Scientist: The target is an Ig-like domain-containing protein from Cucujiformia: MEESYFDIIDIQAQAEIQGAPELYIRAGSLLRLVCTLKHSTEPPAFVFWFHEQRMINYDQGISVVESRSSSILHLQDADKSHNGNYTCSPSNAVPASINVHVLNATADLKSISS

The starting antibody Fv, numbered sequentially along each chain, is: VH: QVQLQESGAEVMKPGASVKISCKATGYDILLYHTEWMKQRPGGGLEYIGEIDAYDGDTYYNEKFKGKATFTADTSSNTAYMQLSSLTSEDSAVYYCARFDVKGAYWGQGTTLTVSS VL: DIELTQSPATLSVTPGDSVSLSCRASQSVYIKLHWYQQKSHEPPRLLIKYISQLASGIPSRFSGSGSGTDFTLSINSVETEDFGMYFCGQMYRSPYTFGGGTKLEIK

All structures and binding effects here are computed predictions, not measurements.

What does heavy-chain Y54W do?

Colleague: The modelled interaction gets much weaker. Tryptophan lies against target Leu30 and Arg32, as tyrosine does, but heavy-chain Asp28 loses its hydrogen bond to target Gln76. The larger ring may shift the neighbouring loop.

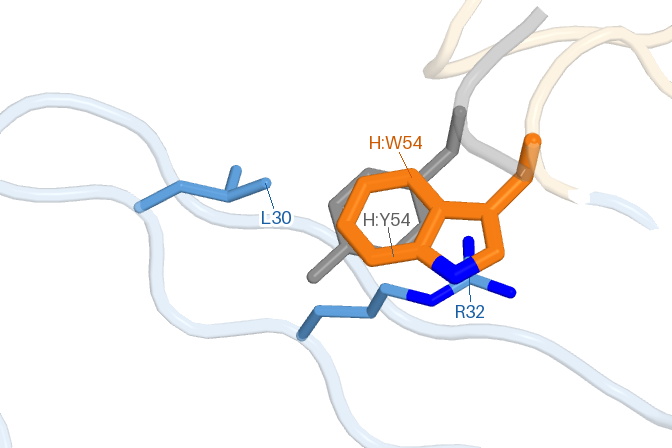
Heavy-chain Y54W, with the old side chain in gray, the new one in orange, and target Leu30 and Arg32 in blue. These views use one predicted model apiece and draw its polar contacts as dashes; the text counts only contacts that most of the models share.

Scientist: And heavy-chain Y54L?

Colleague: Again the modelled interaction is much weaker. This candidate has no reliably predicted placement, so contacts cannot explain it. Taken with the tryptophan result, it suggests that tyrosine's shape suits target Leu30 and Arg32.

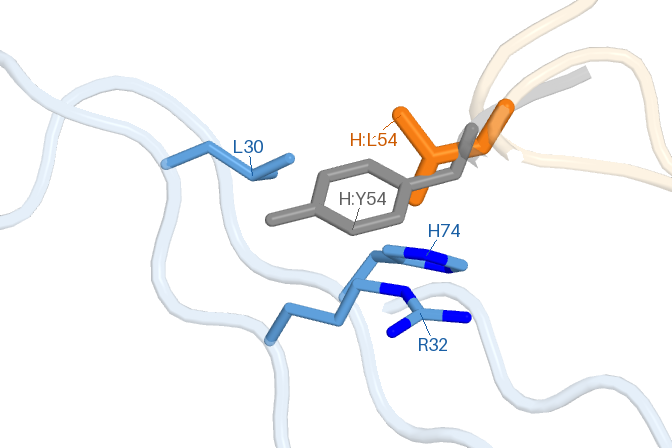
Heavy-chain Y54L beside target Leu30, Arg32 and His74.

Scientist: What about heavy-chain D28Q, in CDR-H1?

Colleague: Predicted strength is about the same, so the starting design remains the incumbent. Both side chains hydrogen-bond to target Gln76, which suggests the negative charge is dispensable.

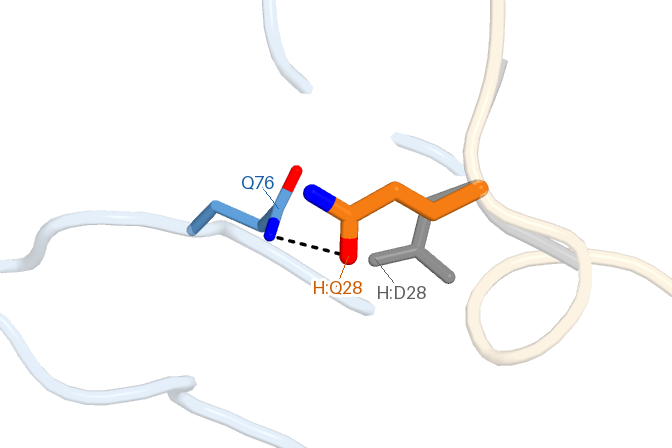
Heavy-chain D28Q beside target Gln76.

Scientist: How does heavy-chain L31F/D52E/T58S fare?

Colleague: It weakens the modelled interaction greatly. The mutated residues keep their partners: position 31 meets target Leu30, Ser63, His74 and Gln76, position 52 pairs with target Arg32, and position 58 grazes target Arg68. However, heavy-chain Asp28 loses target Gln76, and heavy-chain Tyr54 loses target Leu30. Added bulk may displace these neighbours, though no single mutation can be blamed.

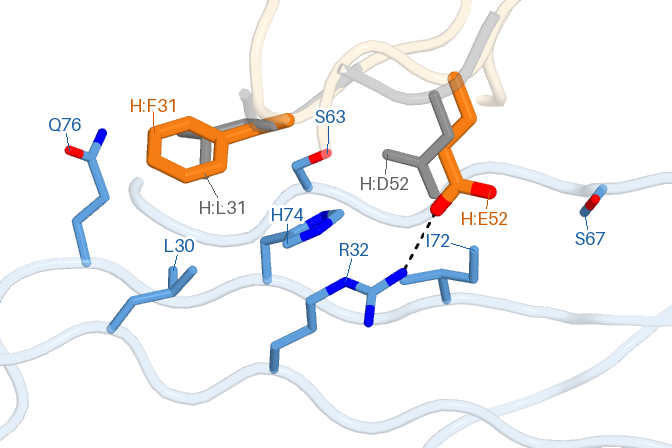
Heavy-chain L31F/D52E among target residues including Leu30, Arg32, His74 and Gln76.

Scientist: And heavy-chain D28P/D52S/D57S?

Colleague: The modelled interaction becomes far weaker. Proline cannot supply the hydrogen bond to target Gln76, and the serines give up salt bridges to target Arg32 and Arg68. A new contact between heavy-chain Val101 and target Val64 apparently cannot offset the combined loss.

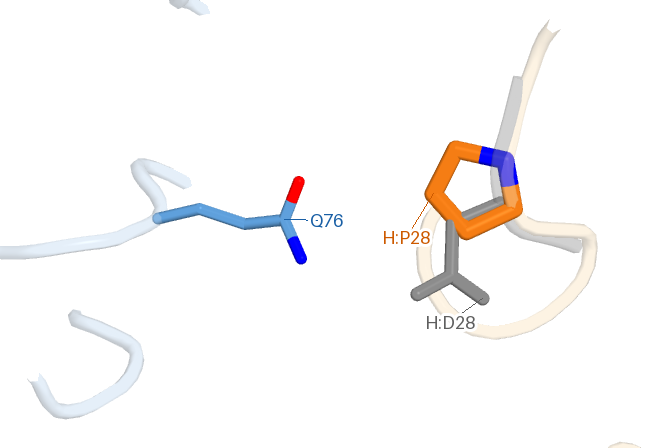
Heavy-chain D28P beside target Gln76.

Scientist: What happens with heavy-chain L31Y alone?

Colleague: That gives a weaker modelled interaction. Tyrosine keeps leucine's backbone hydrogen bonds to target Ser63 and His74 and its contacts with target Leu30, His74 and Gln76. Yet heavy-chain Asp28 again loses target Gln76, as in the phenylalanine candidate, hinting that a ring crowds this spot.

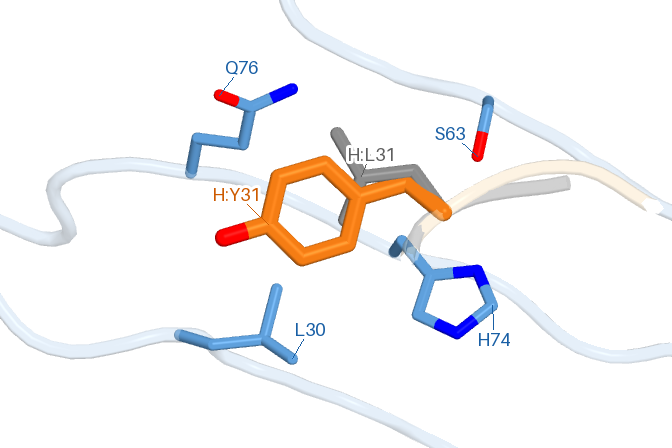
Heavy-chain L31Y with target Leu30, Ser63, His74 and Gln76.

Scientist: What about heavy-chain L30I with light-chain K32R?

Colleague: The modelled interaction gets stronger, and this candidate becomes the incumbent. Light-chain Lys32 only skims the target, whereas arginine forms a salt bridge with target Glu66 and a hydrogen bond to the backbone of target Ala45. Its broad charged group can serve both partners at once. Heavy-chain position 30 stays marginal, while heavy-chain Tyr32 gains contact with target Val65. Arginine is a plausible contributor, but the mutations are not separated.

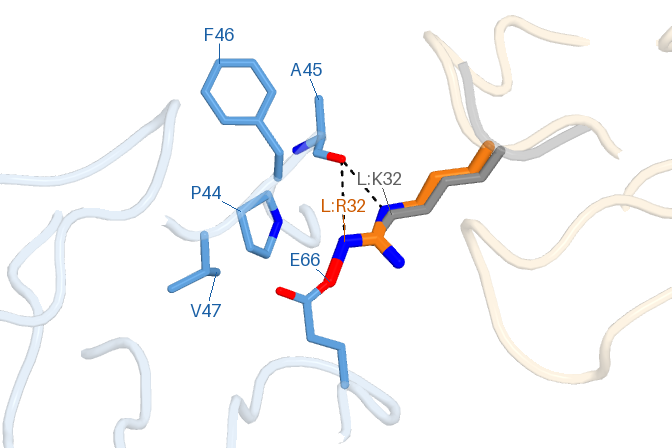
Light-chain K32R with target Pro44, Ala45, Phe46, Val47 and Glu66.

Scientist: On that incumbent, what does heavy-chain D57W do?

Colleague: It leaves predicted strength essentially unchanged and is not kept. Tryptophan rests against target Arg68 in place of the salt bridge. Heavy-chain Tyr59 loses that arginine and heavy-chain Asp55 loses target Arg32, while new contacts form with target Glu66 and Pro44. The gains and losses may cancel.

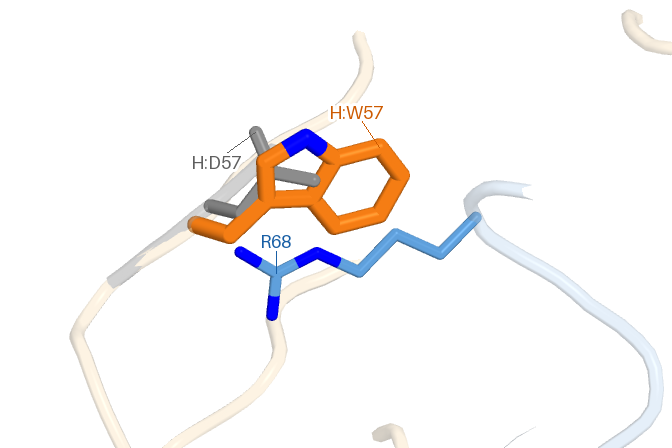
Heavy-chain D57W beside target Arg68.

Scientist: And heavy-chain I30L with light-chain Y92M?

Colleague: The modelled interaction weakens. Light-chain Tyr92 hydrogen-bonds to target Glu42 and the backbone of target Pro43; methionine touches target Pro43 and Ala45 but makes neither bond. The restored heavy-chain Leu30 only brushes target His74, and other losses include the bond from heavy-chain Glu50 to target Ser67. Lost polar contacts may explain the result, though either mutation could contribute.

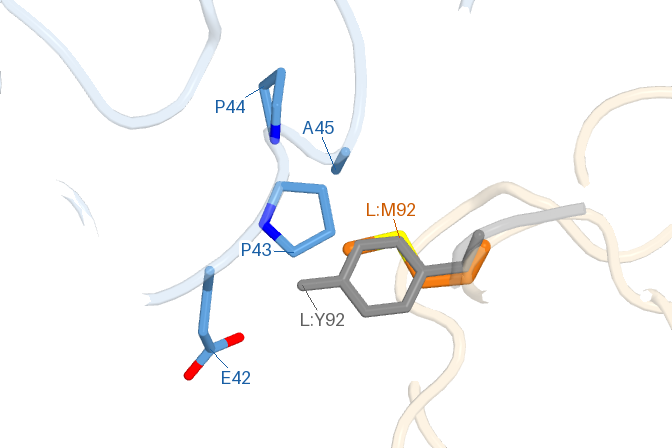
Light-chain Y92M with target Glu42, Pro43, Pro44 and Ala45.

Scientist: How about heavy-chain I30H/Y32I?

Colleague: A much weaker modelled interaction results. Histidine finds no lasting partner, and isoleucine keeps tyrosine's contact with target Val65 but not with target Ser63. Heavy-chain Leu31 also loses its backbone bond to that serine, and heavy-chain Tyr54 loses target Leu30. Despite some gains elsewhere, CDR-H1 seems less well seated.

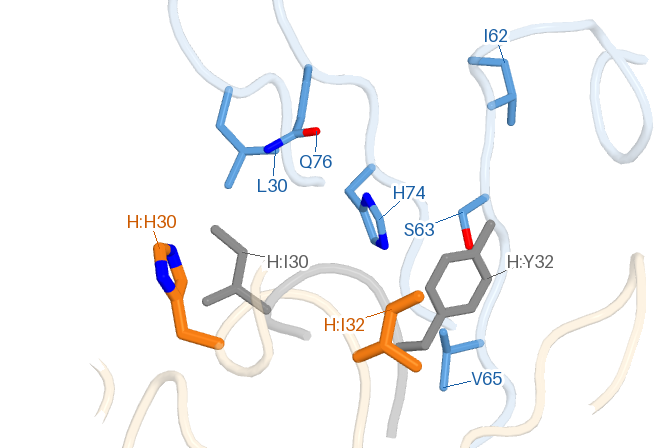
Heavy-chain I30H/Y32I among target residues including Leu30, Ser63, Val65 and His74.

Scientist: What does light-chain S94A change?

Colleague: The modelled interaction holds about steady, so serine stays. Alanine sits against target Arg68, which serine hardly reaches, but this small contact appears to add little.

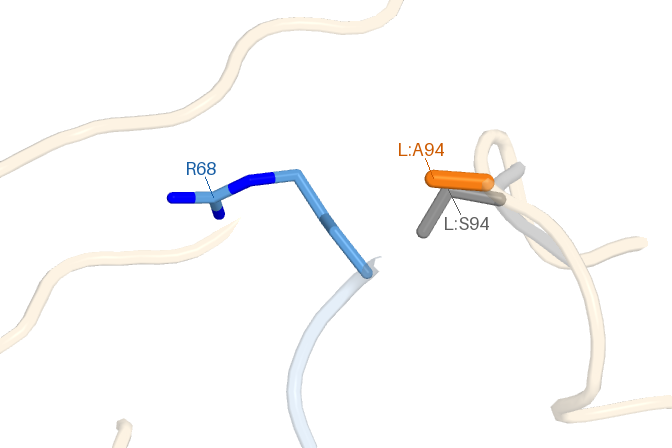
Light-chain S94A beside target Arg68.

Scientist: And heavy-chain L31V?

Colleague: This strengthens the modelled interaction and joins the incumbent. Valine preserves the backbone bonds to target Ser63 and His74, still touches target His74 and Gln76, and now also nestles against that serine. A short, branched side chain probably fits well where the backbone approaches the target's strands so closely.

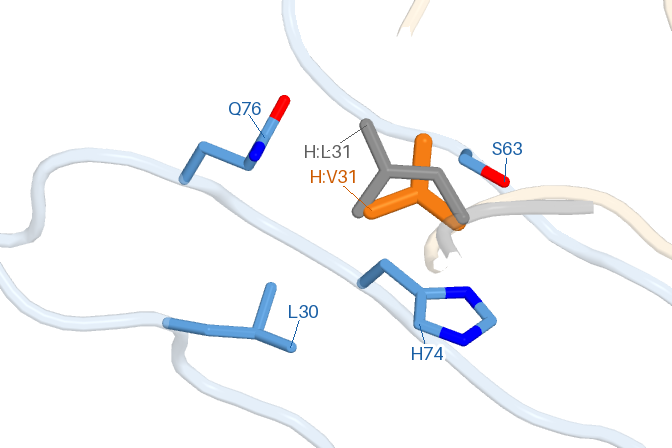
Heavy-chain L31V with target Leu30, Ser63, His74 and Gln76.

Scientist: What about heavy-chain Y32A/A53P with light-chain Y30K?

Colleague: The modelled interaction grows stronger, and all three mutations are carried forward. Light-chain Lys30 retains tyrosine's contact with target Ala45 and forms a salt bridge to target Glu42, while light-chain Arg93 loses its own. Heavy-chain Ala32 gives up tyrosine's contact with target Ser63, and heavy-chain Arg98 now hydrogen-bonds there, perhaps using the vacated room. Heavy-chain Val101 gains a backbone-to-backbone bond with target Val64, and heavy-chain Ile30 settles against target Leu30. Heavy-chain position 53 has no stable target contact before or after, so any effect of proline is probably indirect. The credit belongs to the set.

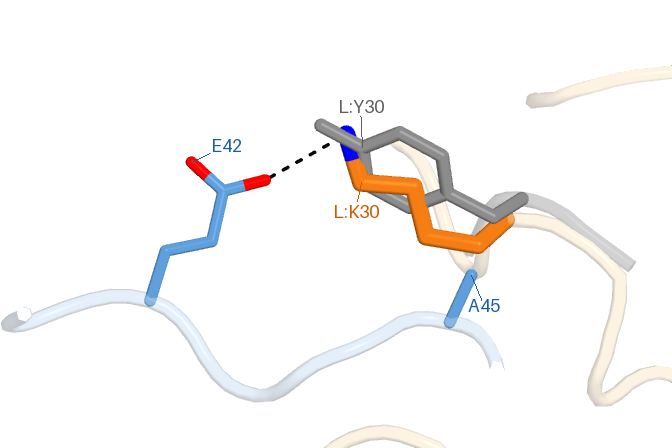
Light-chain Y30K with target Glu42 and Ala45.

Scientist: How does heavy-chain I30V with light-chain R32K/Y92W compare?

Colleague: The modelled interaction is weaker than the incumbent's. The shorter heavy-chain Val30 only grazes target Leu30. Light-chain Lys32 keeps the salt bridge to target Glu66 but loses the backbone bond to target Ala45. Light-chain Trp92 covers target Glu42, Pro43 and Pro44 without tyrosine's hydrogen bonds, and light-chain Arg93 and Tyr96 lose contacts too. Any of these losses could matter.

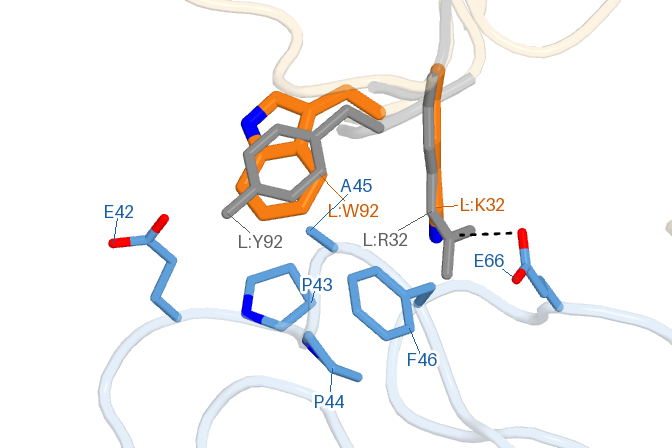
Light-chain R32K/Y92W among target residues including Glu42, Pro43, Ala45 and Glu66.

Scientist: And light-chain Y92R/R93T?

Colleague: That pair weakens the modelled interaction. Light-chain Arg92 makes a salt bridge to target Glu42 and still touches target Pro43, but lacks tyrosine's bond to that proline's backbone. Threonine drops the contact light-chain Arg93 makes with the same proline. Another charge pair seemingly cannot replace a close fit to this loop.

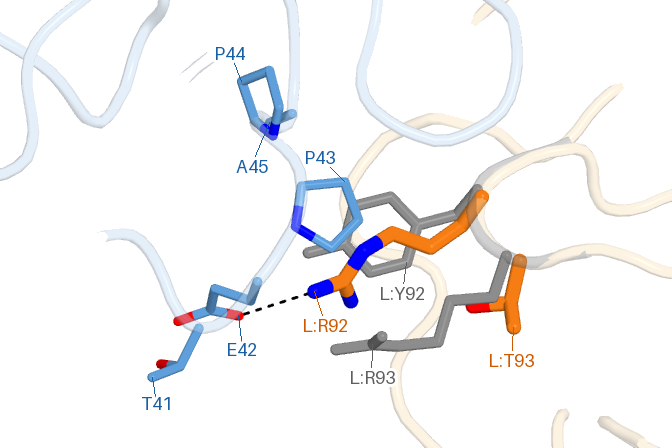
Light-chain Y92R/R93T beside target Thr41 through Ala45.

Scientist: What does heavy-chain V31Y do?

Colleague: The modelled interaction gets weaker, so valine stays. Tyrosine keeps the backbone bonds but trades packing against target Ser63 for target Leu30. Heavy-chain Asp28 loses target Gln76, as it does in every candidate with a ring at heavy-chain position 31, which again suggests crowding.

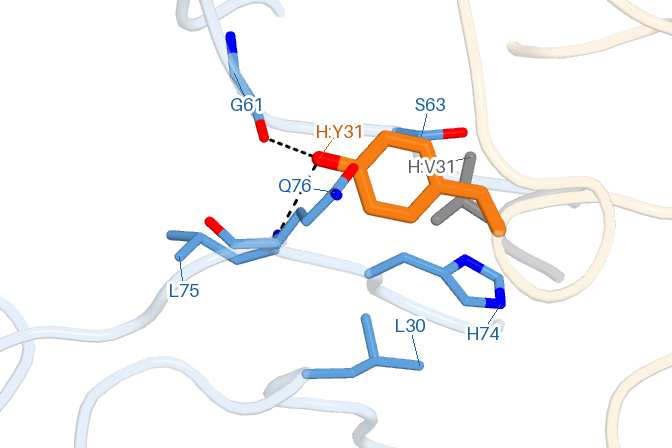
Heavy-chain V31Y among target residues including Leu30, Ser63, His74 and Gln76.

Scientist: Which design is best overall?

Colleague: The incumbent carrying heavy-chain L30I/L31V/Y32A/A53P and light-chain Y30K/K32R. Its modelled interaction is much stronger than the starting design's, and its interface is predicted with confidence. Its sequence is: VH: QVQLQESGAEVMKPGASVKISCKATGYDIIVAHTEWMKQRPGGGLEYIGEIDPYDGDTYYNEKFKGKATFTADTSSNTAYMQLSSLTSEDSAVYYCARFDVKGAYWGQGTTLTVSS VL: DIELTQSPATLSVTPGDSVSLSCRASQSVKIRLHWYQQKSHEPPRLLIKYISQLASGIPSRFSGSGSGTDFTLSINSVETEDFGMYFCGQMYRSPYTFGGGTKLEIK

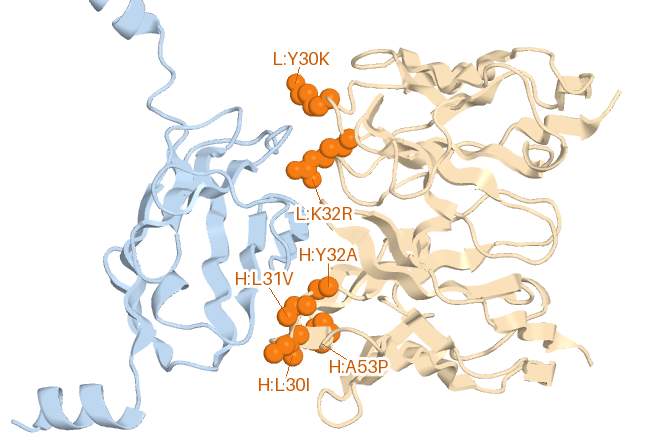
The whole final complex, with the target in pale blue, the binder in pale orange, and side chains that differ from the start as orange spheres.

Scientist: So what does this target want from a binder?

Colleague: Along the target's strands, the predictions favor a compact valine at heavy-chain position 31, with its backbone bonded to target Ser63 and His74. They also favor aspartate or glutamine at heavy-chain position 28 to reach target Gln76, and heavy-chain Tyr54 against target Leu30 and Arg32. Acidic heavy-chain Glu50, Asp52 and Asp57 meet target Arg32 and Arg68, although tryptophan is tolerated in place of Asp57. Heavy-chain Arg98, Val101 and Lys102 hold the stretch from target Tyr58 to Glu66 in the model, but no candidate varies them.

On the light chain, the favored combinations put Lys30 by target Glu42, Arg32 between target Ala45 and Glu66, and Tyr92 where it can hydrogen-bond to target Glu42 and Pro43.

The predictions disfavor aromatic rings at heavy-chain position 31, and tryptophan or leucine at heavy-chain position 54. On the evidence of combined mutations, they also argue against removing several heavy-chain aspartates together or giving up the hydrogen bonds of light-chain Tyr92.